The starting design is a 65-residue, three-helix minibinder that lies against a mostly helical face of its target, a MarR-family DNA-binding transcriptional regulator from Paenibacillaceae.

Target sequence: MKKPSIGKMLSYVHRINQKELAGILKPFDIGGGGHHSYLKAILSNPGLNQDQLTNEVKFDKATTTRCVKQLEEAGYVYRSVDARDRRSYLLYPTQKAKDFEPVLKRILDEFSLQMTNCLSESDKQQFADLLKKIYDSKQG

Starting design: PTAEEFIDFLKRMYAFLKKQGQTEDGEVFLRAAEIVAERGLSAAEGIALLERMFDEHAAEVRRRQ

Predicted structure:
């Protein structure tokens, strides 16, 4: 039998994790497709504009615009006009988002633990080191 | 979320963790779901409960080292 390529395996693991995470987050009215990443970025860095947020999360501008709008509609984010550039908005977490943050952190920590729970500690370290080498090569 | 939606989340977390072999951590979520349902807690009260239960669970796990 042929093994799937590394690229195919990475895509599969990512899709499975995102599907499960979206299902767990559904009661909180947080959509799939990276909405939690935007919310986490805004909780960590209140006052980012959308360009800064796009750079932080590494999705495209169109995805950022849609996700921020949906988070605002769900009551997690509010925007304020940037006094220095009135065509721009600064993004802040609401109290609902701040109250939710401990639960979000718990969810993400548990998912991070499950990602490699089939590996020994030494295999986890070797995997992390190899993945970092690949990651660093894509930084430029 | 409503209390019912929060209970659904807790049960989904239990199912996920059980599937991953993390039954002890998963049981914290299941027990929280039972308490929220039994005591008629709001989602906000349930969030606070869950955080306390996990703090206690983490402390217990450390003591068993």
């Amino acid at each position: 039998m042929k093994k799937p390529s590394i690229g195919k395996m990475l895509s599969y693991v990512h899709r499975i994790n995102q599907k499960e995470l979206a299902g767990i987050l559904k009661p909180f009215d947080i959509g799939g497709g990276g909405h939690h990443s935007y919310l986490k970025a805004i909780l960590s860095n209140p006052g980012l504009n959308q360009d800064q947020l796009t750079n932080e999360v590494k999705f495209d501008k169109a995805t950022t615009t849609r996700c921020v709008k949906q988070l605002e509609e769900a009551g997690y984010v509010y925007r304020s006009v940037d006094a220095r550039d009135r065509r721009s908005y600064l993004l802040y977490p609401t109290q609902k988002a701040k109250d939710f943050e401990p639960v979000l952190k718990r969810i993400l920590d548990e998912f991070s633990l499950q990602m490699t729970n089939c590996l020994s500690e030494s295999d986890k370290q070797q995997f992390a080191d190899l993945l970092k080498k690949i990651y660093d090569s894509k930084q430029g | 979320p409503t209390a019912e939606e929060f209970i659904d989340f807790l049960k989904r977390m239990y199912a996920f963790l059980k599937k991953q072999g993390q039954t002890e951590d998963g049981e914290v979520f299941l027990r929280a779901a039972e308490i929220v349902a039994e005591r008629g807690l709001s989602a906000a009260e349930g969030i606070a409960l869950l955080e306390r239960m996990f703090d206690e669970h983490a402390a217990e796990v450390r003591r068993r080292q």

The binder's first helix lays Phe9, Met13 and Phe16 on a hydrophobic patch around the target's Ile24, while its other helices face the target's Val103, Arg106 and Glu110. All structures and binding effects here are a model's predictions, plausible perhaps, but not measured. Each round alters the running best, initially this design, and only improvements are carried forward.

F9I replaces the binder's Phe9, which rests on the target's Ile24, Pro27, Phe28, Val103 and Ile107. Is the predicted effect on affinity enhancing, neutral or detrimental? Neutral. Isoleucine gives up the target's Pro27 and Val103 but reaches its Leu25, so a branched hydrophobic side chain seems to serve about as well.

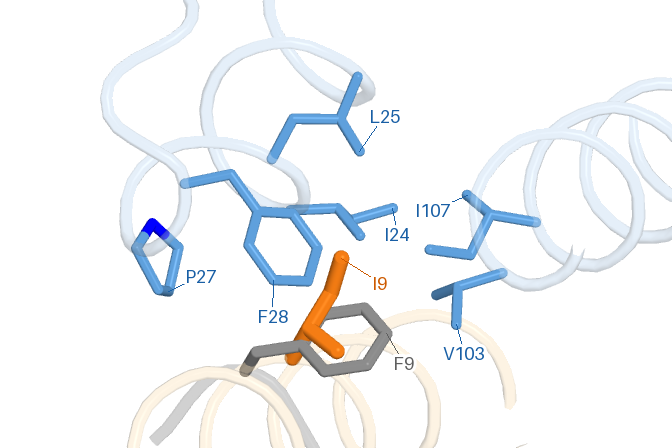
F9I near the target's Ile24, Leu25, Phe28 and Ile107, with the old side chain gray, the new one orange and target residues blue. In every panel, a dashed line is a polar contact in that particular model; the discussion ignores those that don't recur across predictions.

F9Y adds a hydroxyl to the same ring in the same patch. Does the modelled binder become less sticky toward the target? No, it is predicted to be stickier, and F9Y is kept. Tyrosine holds the target's Ile24, Phe28, Val103 and Ile107, while Pro27 now meets the binder's Asp8. The ring may sit more favorably, though no hydrogen bond appears to explain the gain.

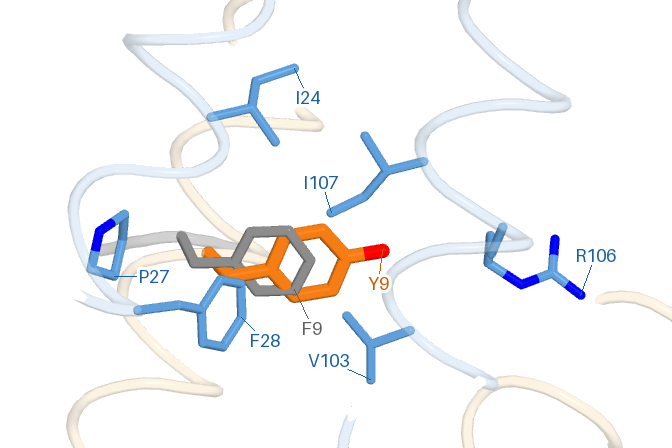
F9Y among the target's Ile24, Phe28, Val103 and Ile107.

E5Y and E51W replace the binder's Glu5, which touches the target's Pro27, and Glu51, which forms a salt bridge from the third helix to the target's Arg106. Could you say whether the pair is favorable for predicted binding? No, it is strongly unfavorable. The variant cannot be placed reliably on the target. Lost charge pairing or added bulk could be responsible.

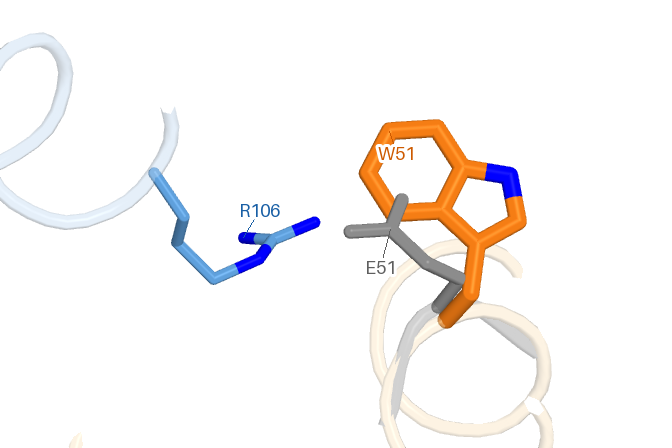
E51W laid onto the earlier design's pose, beside the target's Arg106.

A15R changes the binder's Ala15, a first-helix residue with no lasting target contact. True or false: relative to the running best, it would favor binding? False; predicted binding is about the same. Arginine finds no steady partner either, presumably because this position lies outside the interface.

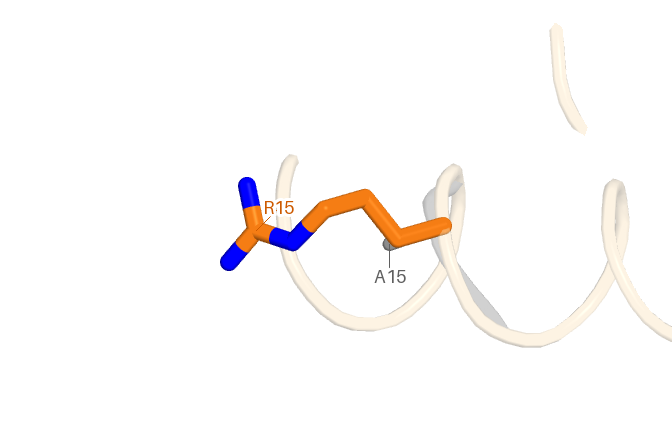
A15R, with no target residue close enough to be drawn.

E5A shortens the binder's Glu5, which leans on the target's Pro27 from the first helix. Is complex formation predicted to be favored or disfavored? Favored, and E5A joins the running best. Alanine touches both Pro27 and Phe28 of the target, a nonpolar surface that probably suits a methyl group better than a carboxylate.

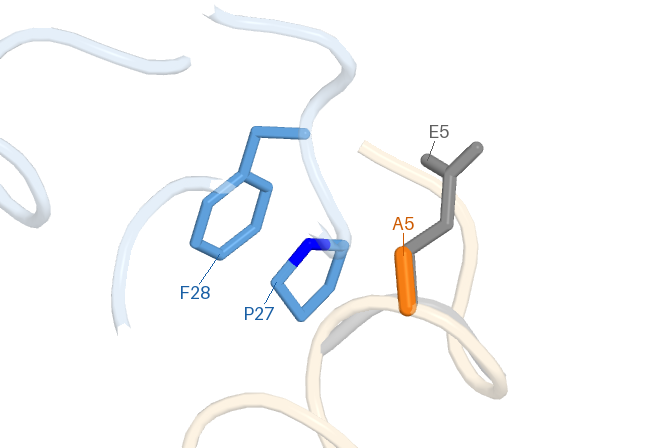
E5A beside the target's Pro27 and Phe28.

R12F replaces the binder's Arg12, which hydrogen-bonds from the first helix to the backbone of the target's Gly23 and touches its Ile24 and Pro27. Might this variant be expected to bind more poorly? Yes, far poorer binding is expected. No dependable bound arrangement emerges, so the cause is uncertain; a rigid ring may fit badly where a flexible polar chain lay.

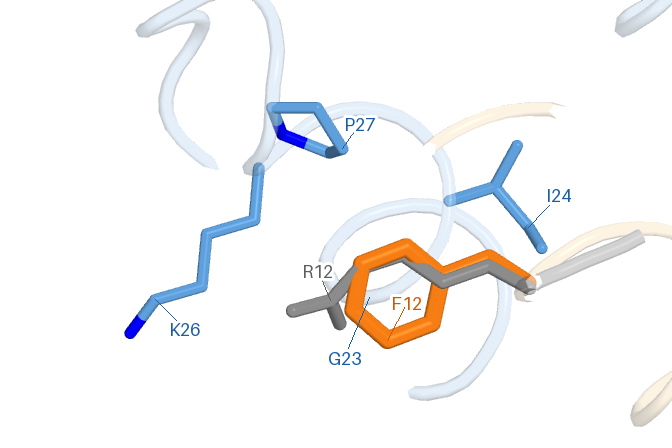
R12F laid onto the earlier design's pose, near the target's Gly23, Ile24, Lys26 and Pro27.

D25H and F29Y alter the binder's second helix, where Asp25 sits near the like-charged target Glu110 and Phe29 lies against target Arg106. How would you classify their effect on predicted affinity: enhancing, neutral or detrimental? Greatly enhancing, and both are kept. His25 and Tyr29 each hydrogen-bond to the target's Glu110, and Tyr29 also bonds to its Arg106. Trading repulsion for hydrogen bonds probably helps, though neither substitution can be credited alone.

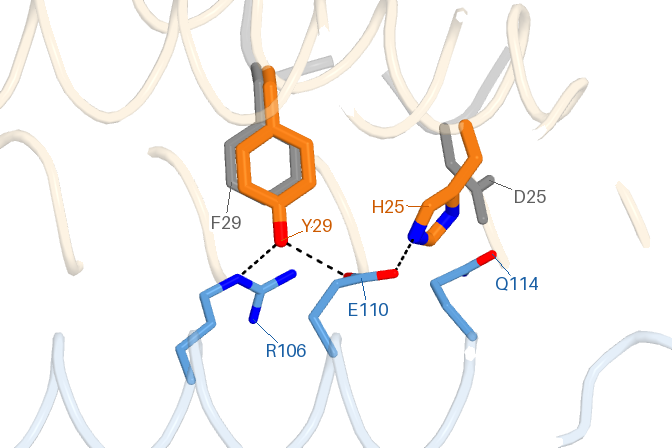
D25H and F29Y with the target's Arg106, Glu110 and Gln114.

R12D and F16Y both alter the binder's first helix. Arg12 now bonds to the target's Gly23 and touches its Lys26 and Pro27, while Phe16 meets the target's Glu20, Phe111 and Gln114. Does the binder become less sticky? No, it is modelled as about equally sticky, and neither is kept. Asp12 only grazes the target, and Tyr16 retains target Glu20 and Phe111. Arginine thus seems dispensable, unless the tyrosine offsets its loss.

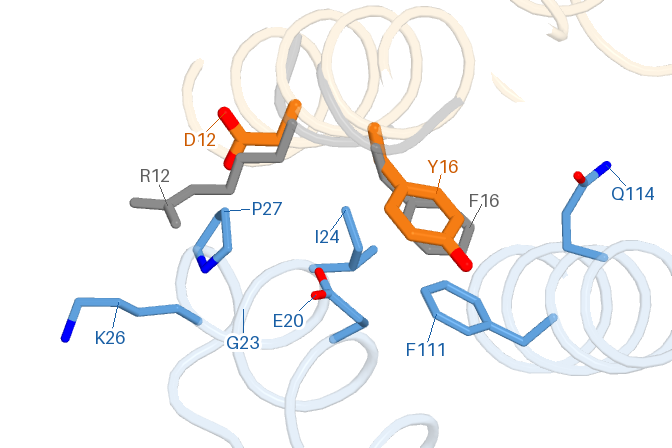
R12D and F16Y near the target's Glu20, Gly23, Pro27 and Phe111.

F54L replaces the binder's Phe54, a third-helix residue lying against the target's Arg106. Would you call this a favorable change for binding? Yes, it is predicted to be favorable, and it is carried forward. Leucine keeps that contact, while the binder's Met13 shifts from the target's Ile107 to its Ile24 and Phe111. The smaller side chain may let the helices settle better.

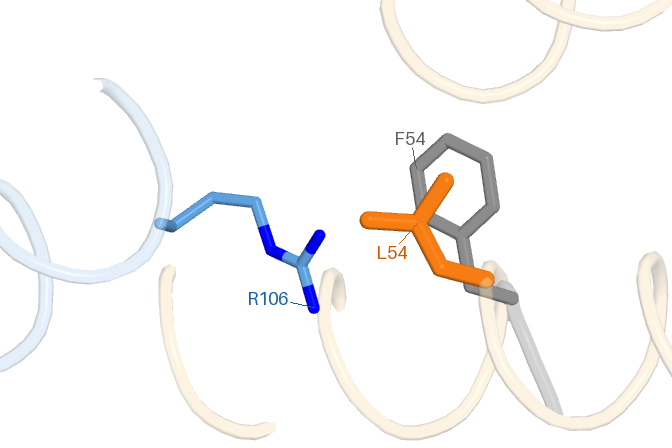
F54L beside the target's Arg106.

Y9V shrinks the binder's Tyr9, which covers the target's Ile24, Phe28, Val103 and Ile107. True or false: this would favor binding over the running best? False; it is predicted to disfavor binding. Valine picks up the target's Pro27 but loses its Ile24 and Val103, and is probably too short to span the patch.

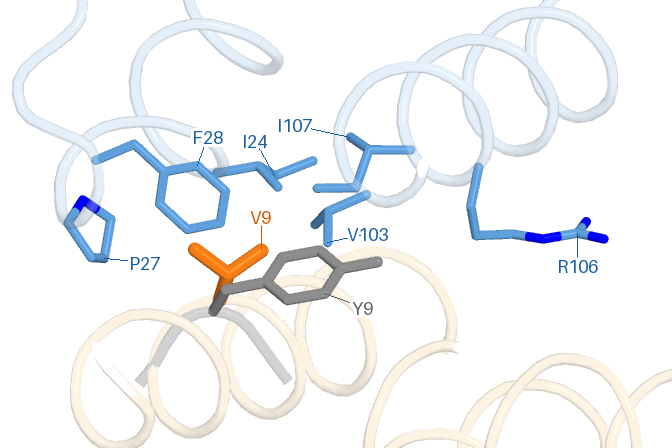
Y9V among the target's Ile24, Pro27, Phe28, Val103 and Ile107.

E51K reverses the charge of the binder's Glu51, the salt-bridge partner of the target's Arg106. Is complex formation favored or disfavored in the model? Heavily disfavored. Lysine scarcely reaches the arginine, and an attraction has likely become a repulsion.

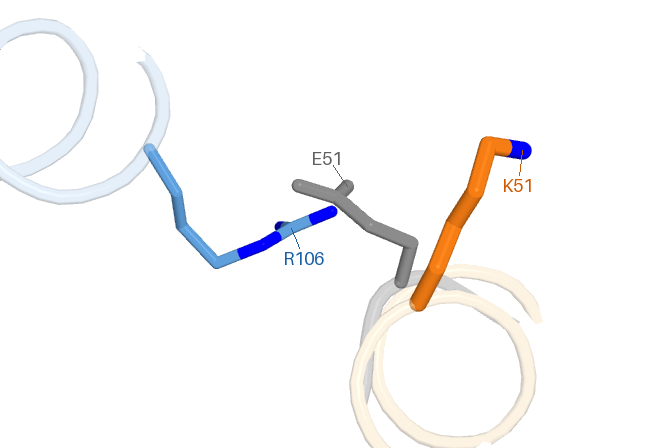
E51K beside the target's Arg106.

Q22M changes the binder's Gln22, a loop residue that just brushes the target's Gln114 and Asn117. Should we expect poorer binding? No; predicted binding is similar, so glutamine stays. Methionine settles against both residues, but the binder's Leu17 loses the target's Gln114, perhaps cancelling any gain.

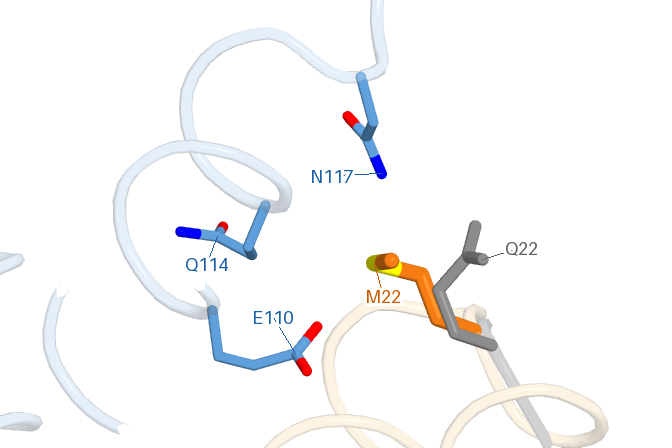
Q22M near the target's Glu110, Gln114 and Asn117.

L54Y puts a ring in place of the binder's Leu54, which touches the target's Arg106. Is the computed effect on affinity enhancing, neutral or detrimental? Detrimental. Tyrosine still meets the arginine, but the binder's Met13 leaves the target's Ile24 and Phe111 for its Ile107. As with phenylalanine, aromatic bulk here may disturb packing elsewhere.

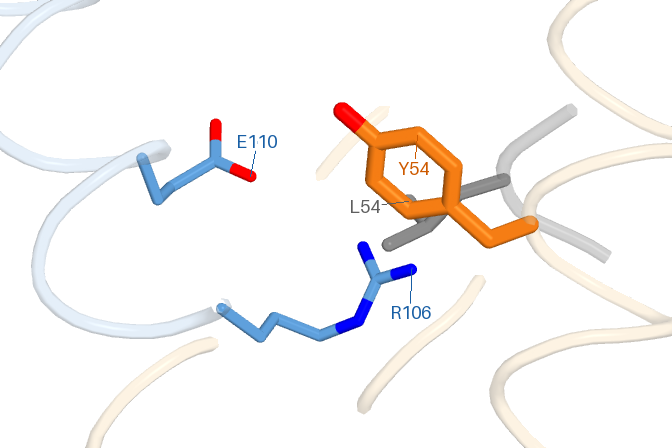
L54Y with the target's Arg106 and Glu110.

Y9L and F16E replace the binder's Tyr9, on the target's Ile24, Phe28, Val103 and Ile107, and the binder's Phe16, on the target's Glu20, Phe111 and Gln114. Could this be a favorable change? No, the prediction is very unfavorable, with no trustworthy placement of the binder. Removing both rings and putting an acid near target Glu20 may each contribute, but their effects cannot be separated.

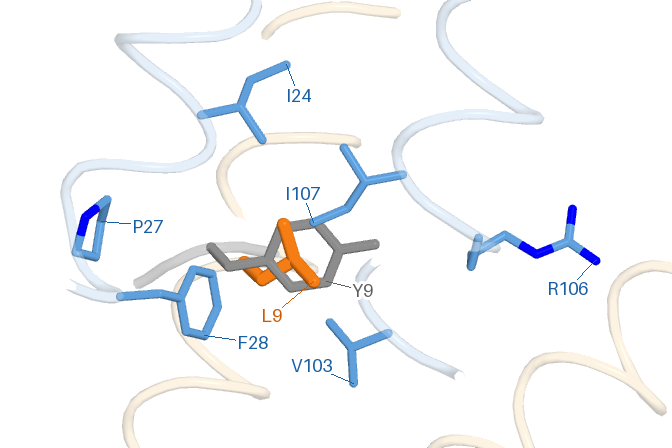
Y9L with the target's Ile24, Phe28, Val103 and Ile107.

I47Y and E51K alter the binder's third helix, where Ile47 contacts the target's Pro102, Val103 and Arg106, and Glu51 pairs with that arginine. Does the binder lose stickiness? Yes, it is predicted to be far less sticky. Tyr47 keeps isoleucine's partners, while Lys51 hardly meets the arginine. E51K alone fares similarly, so the charge reversal could account for the drop.

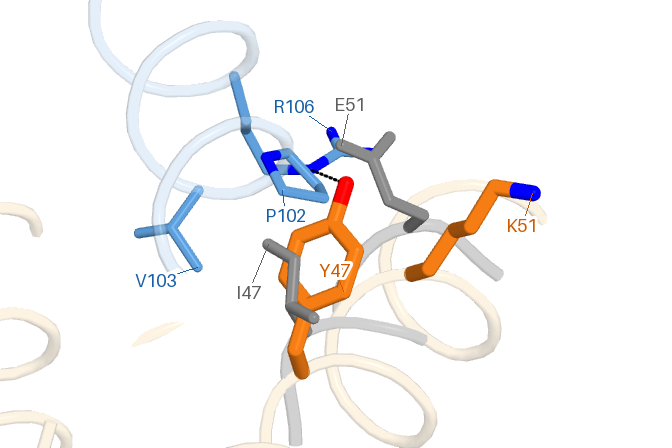
I47Y and E51K near the target's Pro102, Val103 and Arg106.

E51Q swaps the binder's Glu51, paired with the target's Arg106, for an amide of similar shape. True or false: this would favor binding? False; it is computed to disfavor binding sharply. Glutamine makes only glancing contact with the arginine, suggesting that glutamate's charge matters more than its shape.

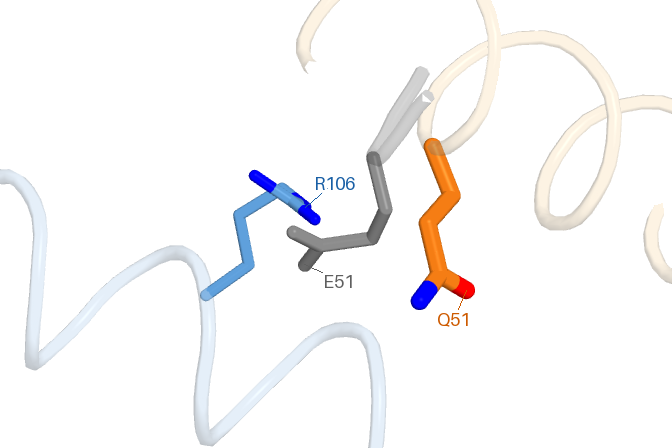
E51Q beside the target's Arg106.

E51S puts a small polar residue in place of the same salt-bridging binder glutamate. Is predicted complex formation favored or disfavored? Disfavored. Serine makes no sustained target contact, so the missing bridge is again the likely cause.

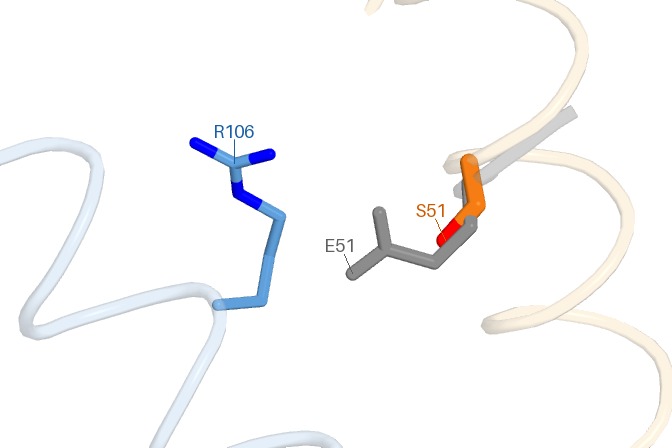
E51S near the target's Arg106.

E51P exchanges the binder's Glu51, still bridged to the target's Arg106, for proline. Might this variant bind more poorly? Yes, poorer binding is expected. Proline touches the arginine but cannot pair with its charge, and may strain the helix. The contacts do not explain why serine and proline cost less than glutamine.

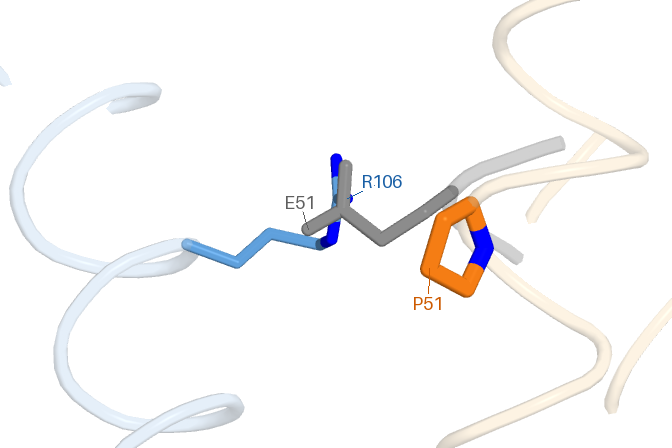
E51P next to the target's Arg106.

The best design overall carries E5A, F9Y, D25H, F29Y and F54L. It is predicted to bind far better than the start, with a confidently modelled interface.

Its sequence: PTAEAFIDYLKRMYAFLKKQGQTEHGEVYLRAAEIVAERGLSAAEGIALLERMLDEHAAEVRRRQ

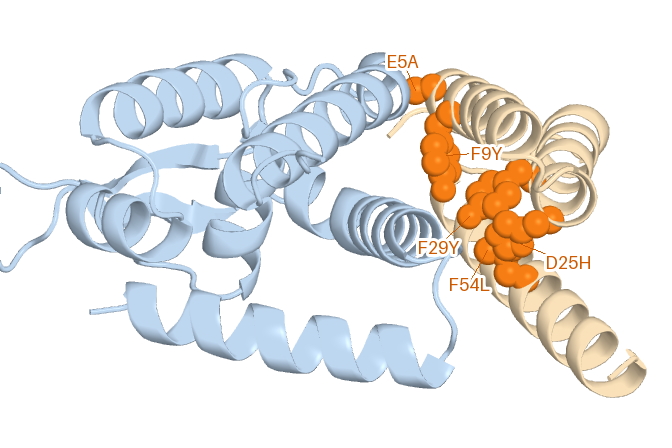
The whole final complex, with the target pale blue, the binder pale orange and side chains that differ from the start as orange spheres.

The predictions favor a binder whose first helix covers the target's hydrophobic patch. Tyrosine is the best residue tried at binder position 9, spanning the target's Ile24, Phe28, Val103 and Ile107, and a small nonpolar Ala5 suits the target's Pro27 and Phe28. The binder's Met13 and Phe16 extend this cover to the target's Phe111, though neither is tested alone.

Beside the patch, the predictions favor matching the target's charges. Its Glu110 is best met by hydrogen-bond donors, here the binder's His25 and Tyr29 together. Its Arg106 calls for glutamate at binder position 51, where every replacement tried fares worse, and for leucine rather than a ring at 54. The substitutions tried at binder positions 15 and 22 matter little. The models advise against valine at binder position 9, phenylalanine at 12, removing the rings at 9 and 16 together, and placing like charges opposite the target's charged residues.